# Nanobody edits at the surface of ribosomal protein YlxQ

A proline near the C-terminus of the target, ribosomal protein YlxQ, rests its ring against several side chains of the starting nanobody. The site extends from that loop across neighboring helices and a strand. All structures and binding effects here are computational predictions, not experimental measurements.

Target sequence: MPEKNEKWHSLLGLARRAGKVVSGEETVLRAIREQKARVVIMSADASDRTKKTVNDKCNFYKVPIFEASERVTLGQAIGQPPRVLIAVTDSGFAGKLIEWLGPSTRG

Starting nanobody: EVQLVESGGGLVQPGGSLTLSCAASGFTISDYDMAWYRQAPGKKRELVAYISYNGATFYMKSVKGRFTISRDNAKNSVYLQMNSLRAEDTAVYYCAAQKKFTPESYWGQGTLVTVSS

Numbering runs sequentially along each chain, without an antibody scheme. Residues belong to the binder unless assigned to the target. Each variant is made from the parent, the best design so far, and compared with it.

## Tyr50 to Met, Ala56 to Ser

In CDR2, Tyr50 lies against target Pro64, Phe66 and Ile98, and Ala56 against target Lys62, Val63 and Pro64. Do Met and Ser raise, lower or preserve predicted binding?

Result: They lower it. Ser56 keeps alanine's contacts, but Met50 reaches only target Pro64. A flexible chain probably covers this nonpolar patch less well than a ring.

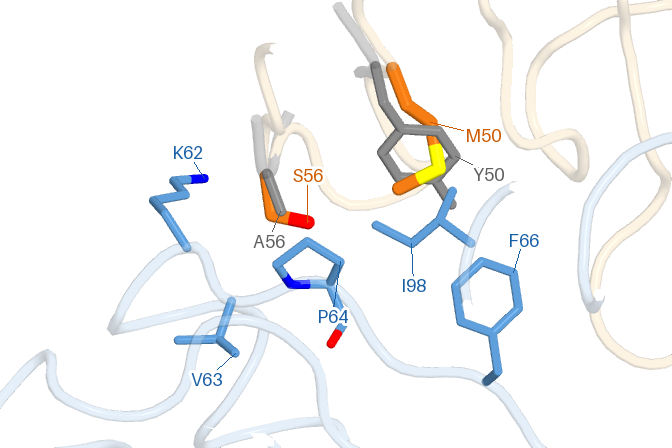
Tyr50 to Met and Ala56 to Ser, old side chains gray and new ones orange, with target Lys62, Val63, Pro64, Phe66 and Ile98 in blue. Each close-up shows one of several predicted models, with close polar atoms joined by dashes; some don't hold up in repeat predictions, and the text doesn't count them.

## Tyr53 to Phe, Phe58 to Ile

Also in CDR2, Tyr53 grazes target Asn59, while Phe58 covers target Ser91, Ala94, Gly95 and Ile98. Are these edits predicted to impair binding?

Result: Yes, they impair it. Phe53 has no lasting contact, and Ile58 meets only target Arg38 and Ile98. A branched side chain may fit the helix less closely than a flat ring.

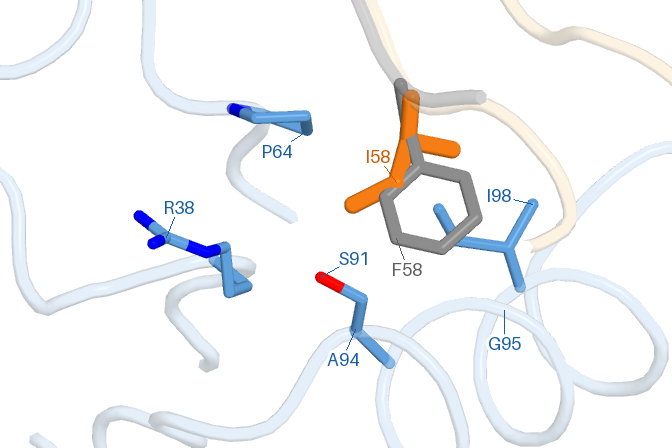
Phe58 to Ile, with target Arg38, Ser91, Ala94, Gly95 and Ile98.

## Tyr50 to Gly, Asn54 to Lys

Tyr50 spans the nonpolar patch. Asn54 in CDR2 hydrogen-bonds to target Asn59 and, through its backbone, to target Lys62. Tighter or looser binding after these edits?

Result: Far looser, as modelled. No reliable pose emerges, so lost ring packing and hydrogen bonds are only plausible causes.

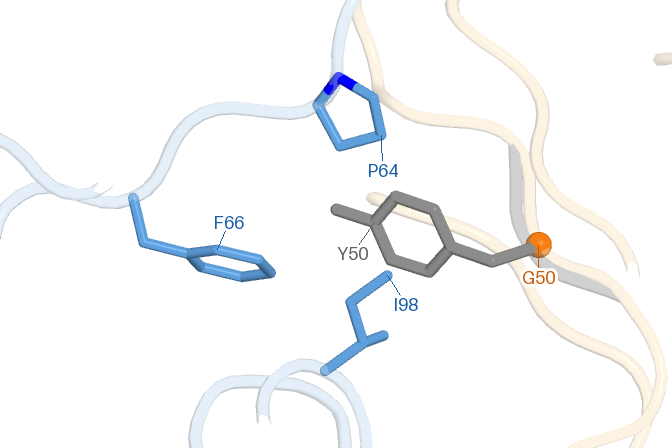
Tyr50 to Gly, overlaid on the parent's pose, with target Pro64, Phe66 and Ile98.

## Gln98 to Thr, Ser105 to Val

In CDR3, Gln98 hydrogen-bonds to the backbone of target Leu101 and Gly102, and both edited residues touch target Pro103. Does predicted binding rise, fall or hold?

Result: It falls sharply, and the binder cannot be placed with confidence. Threonine may be too short to reach the backbone as glutamine does.

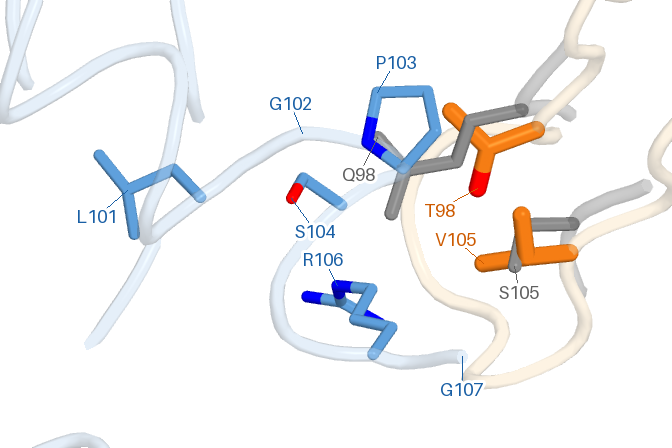
Gln98 to Thr and Ser105 to Val, with target Leu101, Gly102, Pro103 and Ser104.

## Asp33 to Pro, Phe101 to Leu

Asp33 in CDR1 brushes target Phe66, and Phe101 in CDR3 rests on target Glu67. Does this pair impair binding?

Result: Yes, predicted binding is impaired. Leu101 makes no steady contact, and Pro33 only grazes target Pro103, which trades Ala96 and Trp107 for Tyr37 and Tyr50. The lost ring or proline's rigid backbone could be responsible.

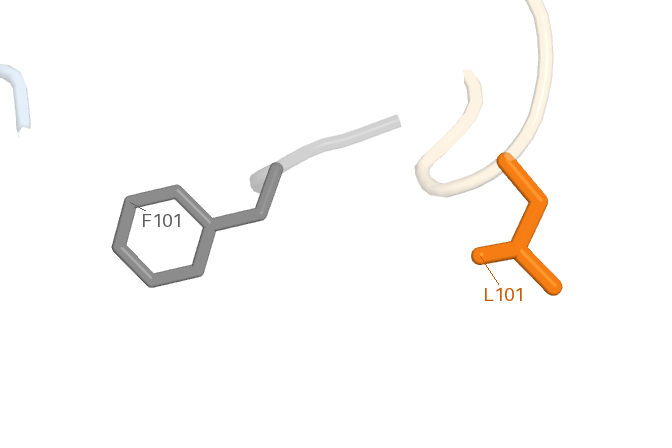
Phe101 to Leu, with the parent overlaid on the variant's pose.

## Ser30 to Ile, Asp33 to Asn

Within CDR1, Ser30 has no regular target partner, and Asp33 skims target Phe66. Is binding expected to be tighter or looser?

Result: Tighter, and this variant becomes the parent. Neither position gains a contact, but Tyr53 now hydrogen-bonds to target Asn55, and Lys64 no longer sits near the like-charged target Arg38. The benefit appears indirect.

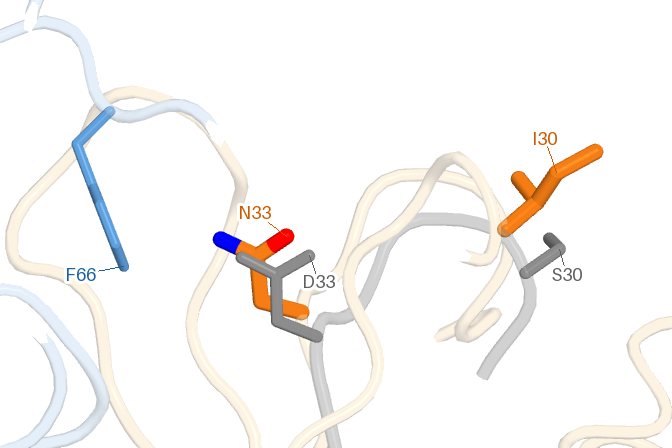
Ser30 to Ile and Asp33 to Asn, with target Phe66.

## Asn33 to Val, Asn54 to Val

Asn33 lightly touches target Phe66, while Asn54 hydrogen-bonds to target Asn59 and Lys62. Do two valines raise, lower or preserve predicted binding?

Result: They lower it greatly, leaving no trustworthy pose. Valine's side chain cannot hydrogen-bond, which may matter at position 54.

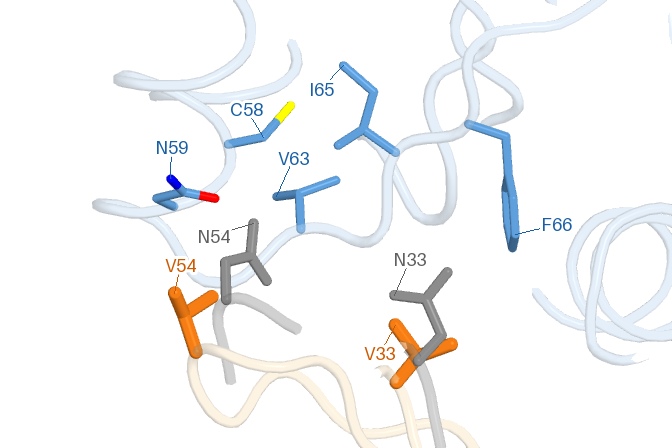
Asn33 to Val and Asn54 to Val, with target Cys58, Asn59, Val63, Ile65 and Phe66.

## Phe58 to Ile, Pro103 to Ala

Phe58 lies along the helix around target Gly95. The binder's own Pro103, in CDR3, has no steady contact. Do the edits impair modelled binding?

Result: Yes, it is impaired. Ala103 stays out of contact, and Ile58 retains only target Ile98. Reduced helix coverage seems to outweigh new hydrogen bonds from Tyr53 and Asn54.

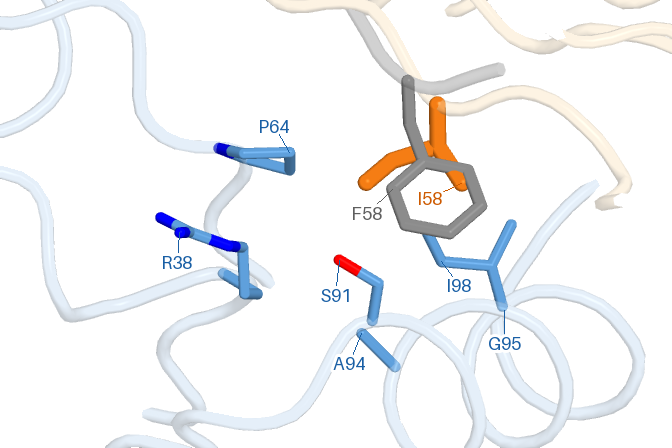
Phe58 to Ile, beside target Ser91, Ala94, Gly95 and Ile98.

## Tyr50 to Thr, Gln98 to Ile

Tyr50 meets target Pro64, Phe66 and Ile98, and the binder's Gln98 bonds to the backbone of target Leu101 and Gly102. Tighter or looser?

Result: Much looser, by prediction. Thr50 touches only target Ile98. The binder's Ile98 stays against the loop without hydrogen bonds, and Asn54 loses its bond to target Asn59. Both packing and polar losses probably contribute.

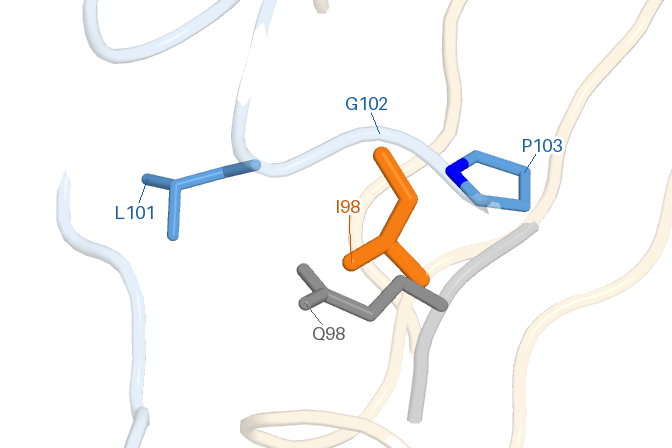
Gln98 to Ile, with the parent overlaid on the variant's pose, beside target Leu101, Gly102 and Pro103.

## Asp31 to Asn, Ser52 to Gly

Neither Asp31 in CDR1 nor Ser52 in CDR2 consistently touches the target. Do these edits raise, lower or preserve computed binding?

Result: They raise it, and both are carried forward. The new residues also lack contacts, but target Pro103 leaves Ser105 and Trp107 for Ala35 and Tyr50, and its backbone bonds to Tyr37. The proline may sit better this way.

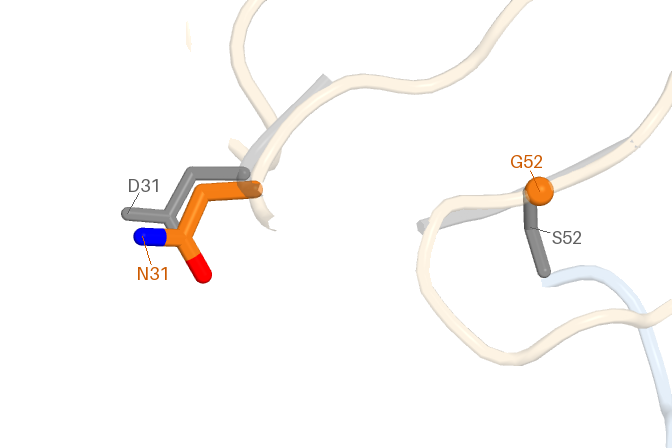
Asp31 to Asn and Ser52 to Gly, with no target residue near enough to draw.

## Asn33 to Asp, Phe58 to Tyr

Asn33 now rests on target Pro103, and Phe58 on the helix around target Gly95. Are the edits expected to impair binding?

Result: Yes, they impair it. Tyr58 keeps only target Gly95 and Ile98, Asp33 grazes target Phe66, and target Pro103 returns to its earlier partners. Either the added hydroxyl or the restored charge may fit poorly.

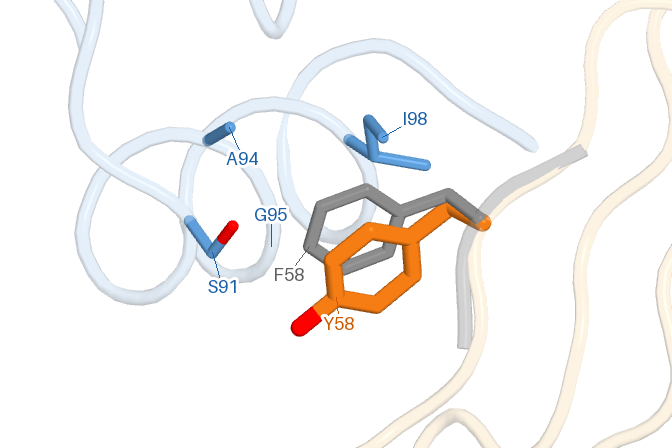
Phe58 to Tyr, with target Ser91, Ala94, Gly95 and Ile98.

## Phe58 to Asn, Ser105 to Asp

Phe58 covers the same helix, while Ser105 skims target Gly102, Pro103 and Ser104. Tighter or looser predicted binding?

Result: Far looser. Asp105 bonds to the backbone of target Ser104, but Asn58 holds only target Ile98. Leu47 loses its backbone bond to target Glu99, and Tyr50 leaves target Pro64. A small polar residue probably cannot replace the ring.

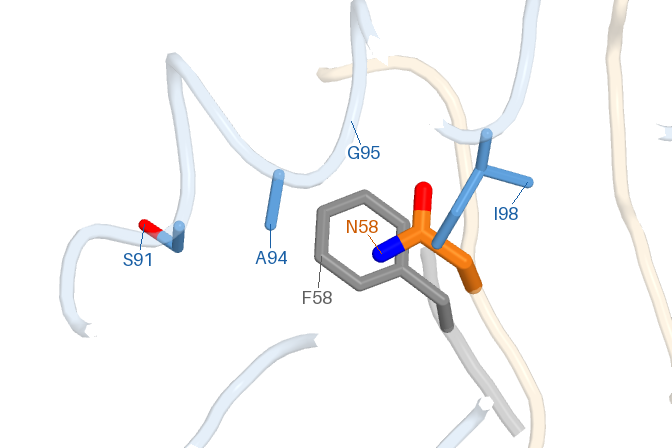
Phe58 to Asn, with target Ser91, Ala94, Gly95 and Ile98.

## Tyr50 to Phe, Phe101 to Asp

Tyr50 contacts target Pro64, Phe66, Ile98 and Pro103, and Phe101 meets target Asn55 and Glu67. Does predicted binding rise, fall or hold?

Result: It roughly holds, and the parent stays. Phe50 keeps all of tyrosine's partners, suggesting that the hydroxyl is dispensable. Asp101 sits by the like-charged target Glu67 and some contacts elsewhere lapse, with little net cost.

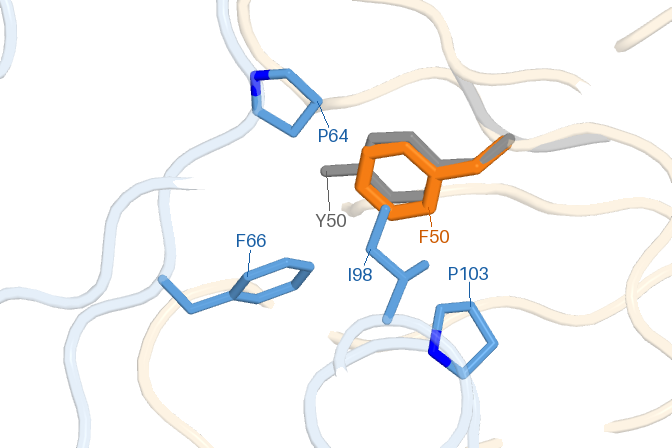
Tyr50 to Phe, with target Pro64, Phe66, Ile98 and Pro103.

## Tyr53 to Lys, Ala97 to Arg

Tyr53 hydrogen-bonds to target Asn55 and leans on target Ile65. Ala97 in CDR3 just reaches target Pro103. Do these edits impair binding?

Result: Yes, predicted binding is severely impaired. Lys53 has no stable partner, Arg97 adds none, and Asn54 and Gln98 lose bonds to the target backbone. The missing tyrosine or arginine's bulk may unsettle the loops.

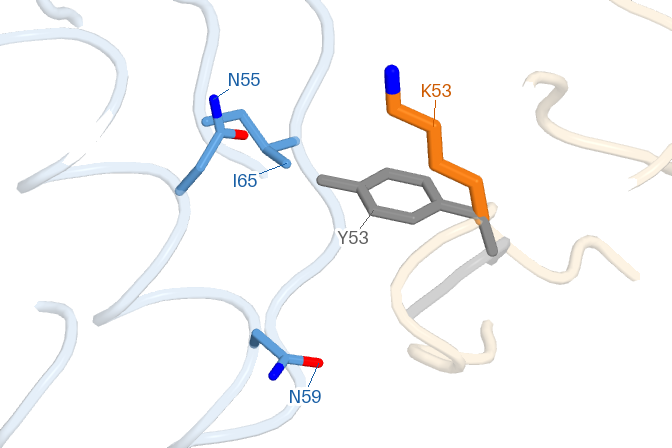
Tyr53 to Lys, with target Asn55, Asn59 and Ile65.

## Asn31 to Asp, Lys100 to Arg

Neither Asn31 in CDR1 nor Lys100 in CDR3 has a lasting target contact. Is modelled binding tighter or looser?

Result: Neither, really, so the parent is kept. Both positions remain out of contact, and Asn54 loses its bond to target Cys58. This hints that Gly52 matters more than Asn31 in their shared gain, though Arg100 clouds the comparison.

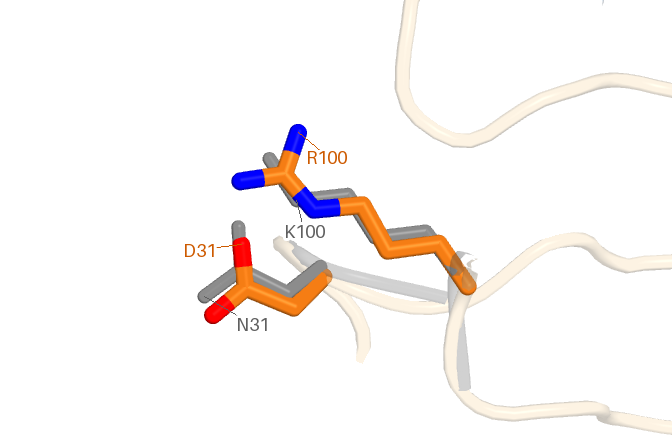
Asn31 to Asp and Lys100 to Arg, with no target residue in drawing range.

## Ala56 to Val, Ala97 to Leu

Ala56 nestles against target Lys62, Val63 and Pro64, and Ala97 brushes target Pro103. Do larger side chains raise, lower or preserve predicted binding?

Result: They lower it. Both keep their partners, but Asn54 loses bonds to target Cys58 and Asn59, and Tyr53 leaves target Ile65. Added bulk may displace CDR2.

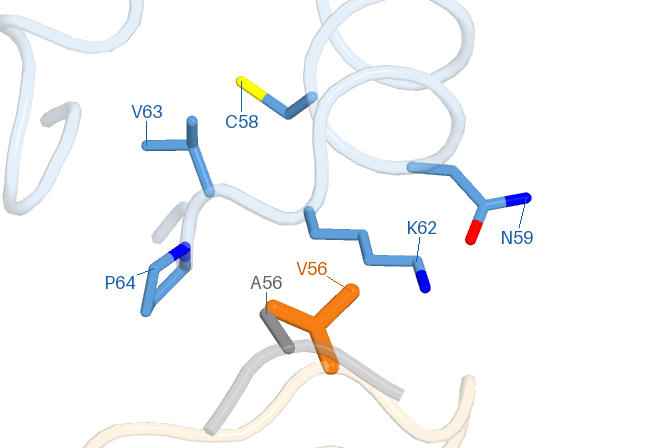
Ala56 to Val, with target Cys58, Asn59, Lys62, Val63 and Pro64.

## Gly55 to Asp, Thr57 to Ile

In CDR2, Gly55 grazes target Lys62, and Thr57 grazes target Pro64. Does this pair impair binding?

Result: No, it improves predicted binding and gives the new parent. Asp55 still only brushes target Lys62, and Ile57 has no steady contact. Phe101 gains target Met42 and Ile65, and Ser105 gains target Ser104. Better CDR3 packing may explain the gain, perhaps helped by attraction between Asp55 and the lysine.

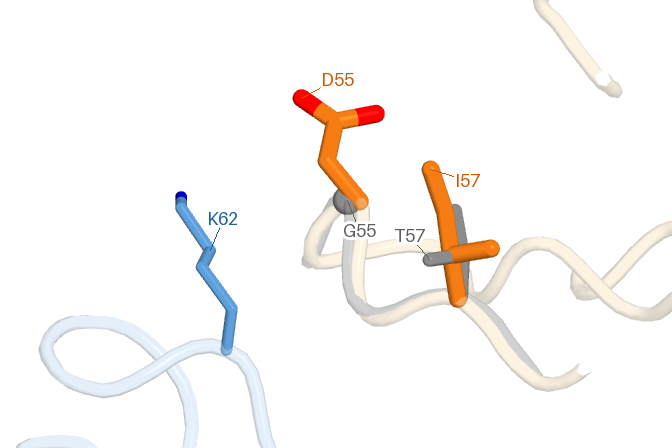
Gly55 to Asp and Thr57 to Ile, with target Lys62.

## Ala35 to Val, Phe58 to Thr

Ala35 in CDR1 touches target Pro103, and Phe58 covers the helix around target Gly95. Tighter or looser binding?

Result: Looser, as computed. Thr58 retains only target Ile98. Val35 still meets target Pro103, but Asn33, Tyr37 and Tyr50 lose contacts with it. Crowding there and poorer helix coverage could both contribute.

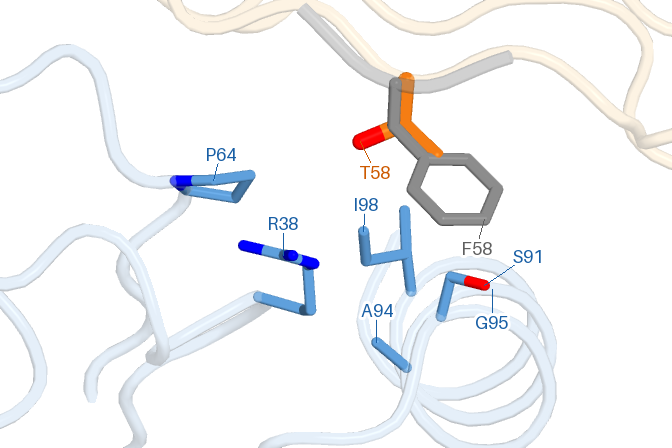
Phe58 to Thr, with target Ser91, Ala94, Gly95 and Ile98.

## Ala56 to Trp, Phe58 to Ile

Ala56 sits against target Lys62, Val63 and Pro64, and Phe58 against the helix. Do these edits raise, lower or preserve predicted binding?

Result: They lower it greatly, and the pose is uncertain. Other variants with Ile58 lose less, so tryptophan's bulk probably adds to the harm.

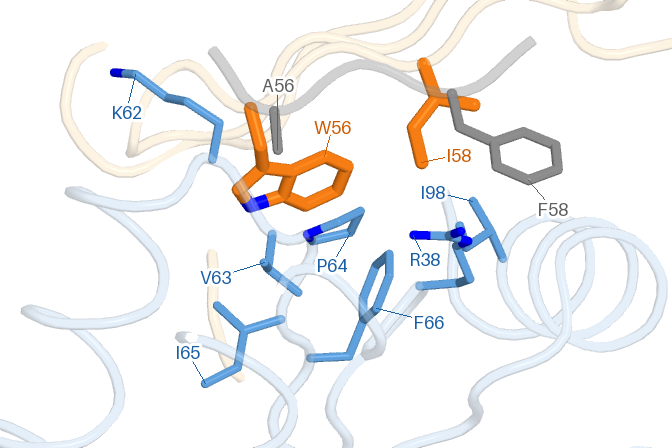
Ala56 to Trp and Phe58 to Ile, with target Lys62, Val63, Pro64 and Ile98.

## What YlxQ wants from a binder

The best design carries Ser30 to Ile, Asp31 to Asn, Asp33 to Asn, Ser52 to Gly, Gly55 to Asp and Thr57 to Ile. It is predicted to bind far better than the start, with a confidently modelled interface.

Its sequence: EVQLVESGGGLVQPGGSLTLSCAASGFTIINYNMAWYRQAPGKKRELVAYIGYNDAIFYMKSVKGRFTISRDNAKNSVYLQMNSLRAEDTAVYYCAAQKKFTPESYWGQGTLVTVSS

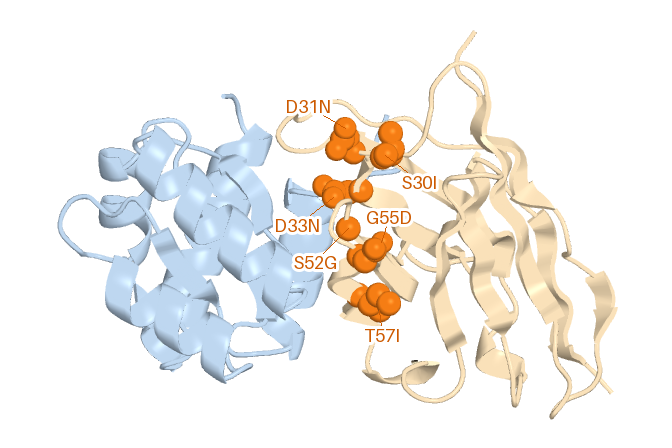
The whole final complex, target pale blue and binder pale orange, with side chains that differ from the start as orange spheres.

Because the edits come in pairs, preferences at single positions are inferences. The predictions favor an aromatic core: Phe58 over the small residues of the helix around target Gly95, and Tyr or Phe at position 50 across target Pro64, Phe66, Ile98 and Pro103. Leu47 adds packing on target Ile98 and Glu99, while Asn33, Ala35, Tyr37 and Ala96 help surround target Pro103.

Around that core, they favor hydrogen-bonding side chains: Tyr53 and Asn54 toward the helix bearing target Asn55 and Asn59, and Gln98 toward the backbone of target Leu101 and Gly102. The binder's Phe101 makes broad contact, although the need for its ring is unclear.

The predictions disfavor replacing Phe58, even with Tyr, removing the ring at position 50, giving up the amides at 54 and 98, or enlarging the alanines at 35, 56 and 97. They favor keeping this core and adjusting nearby CDR1 and CDR2 positions that scarcely touch the target themselves.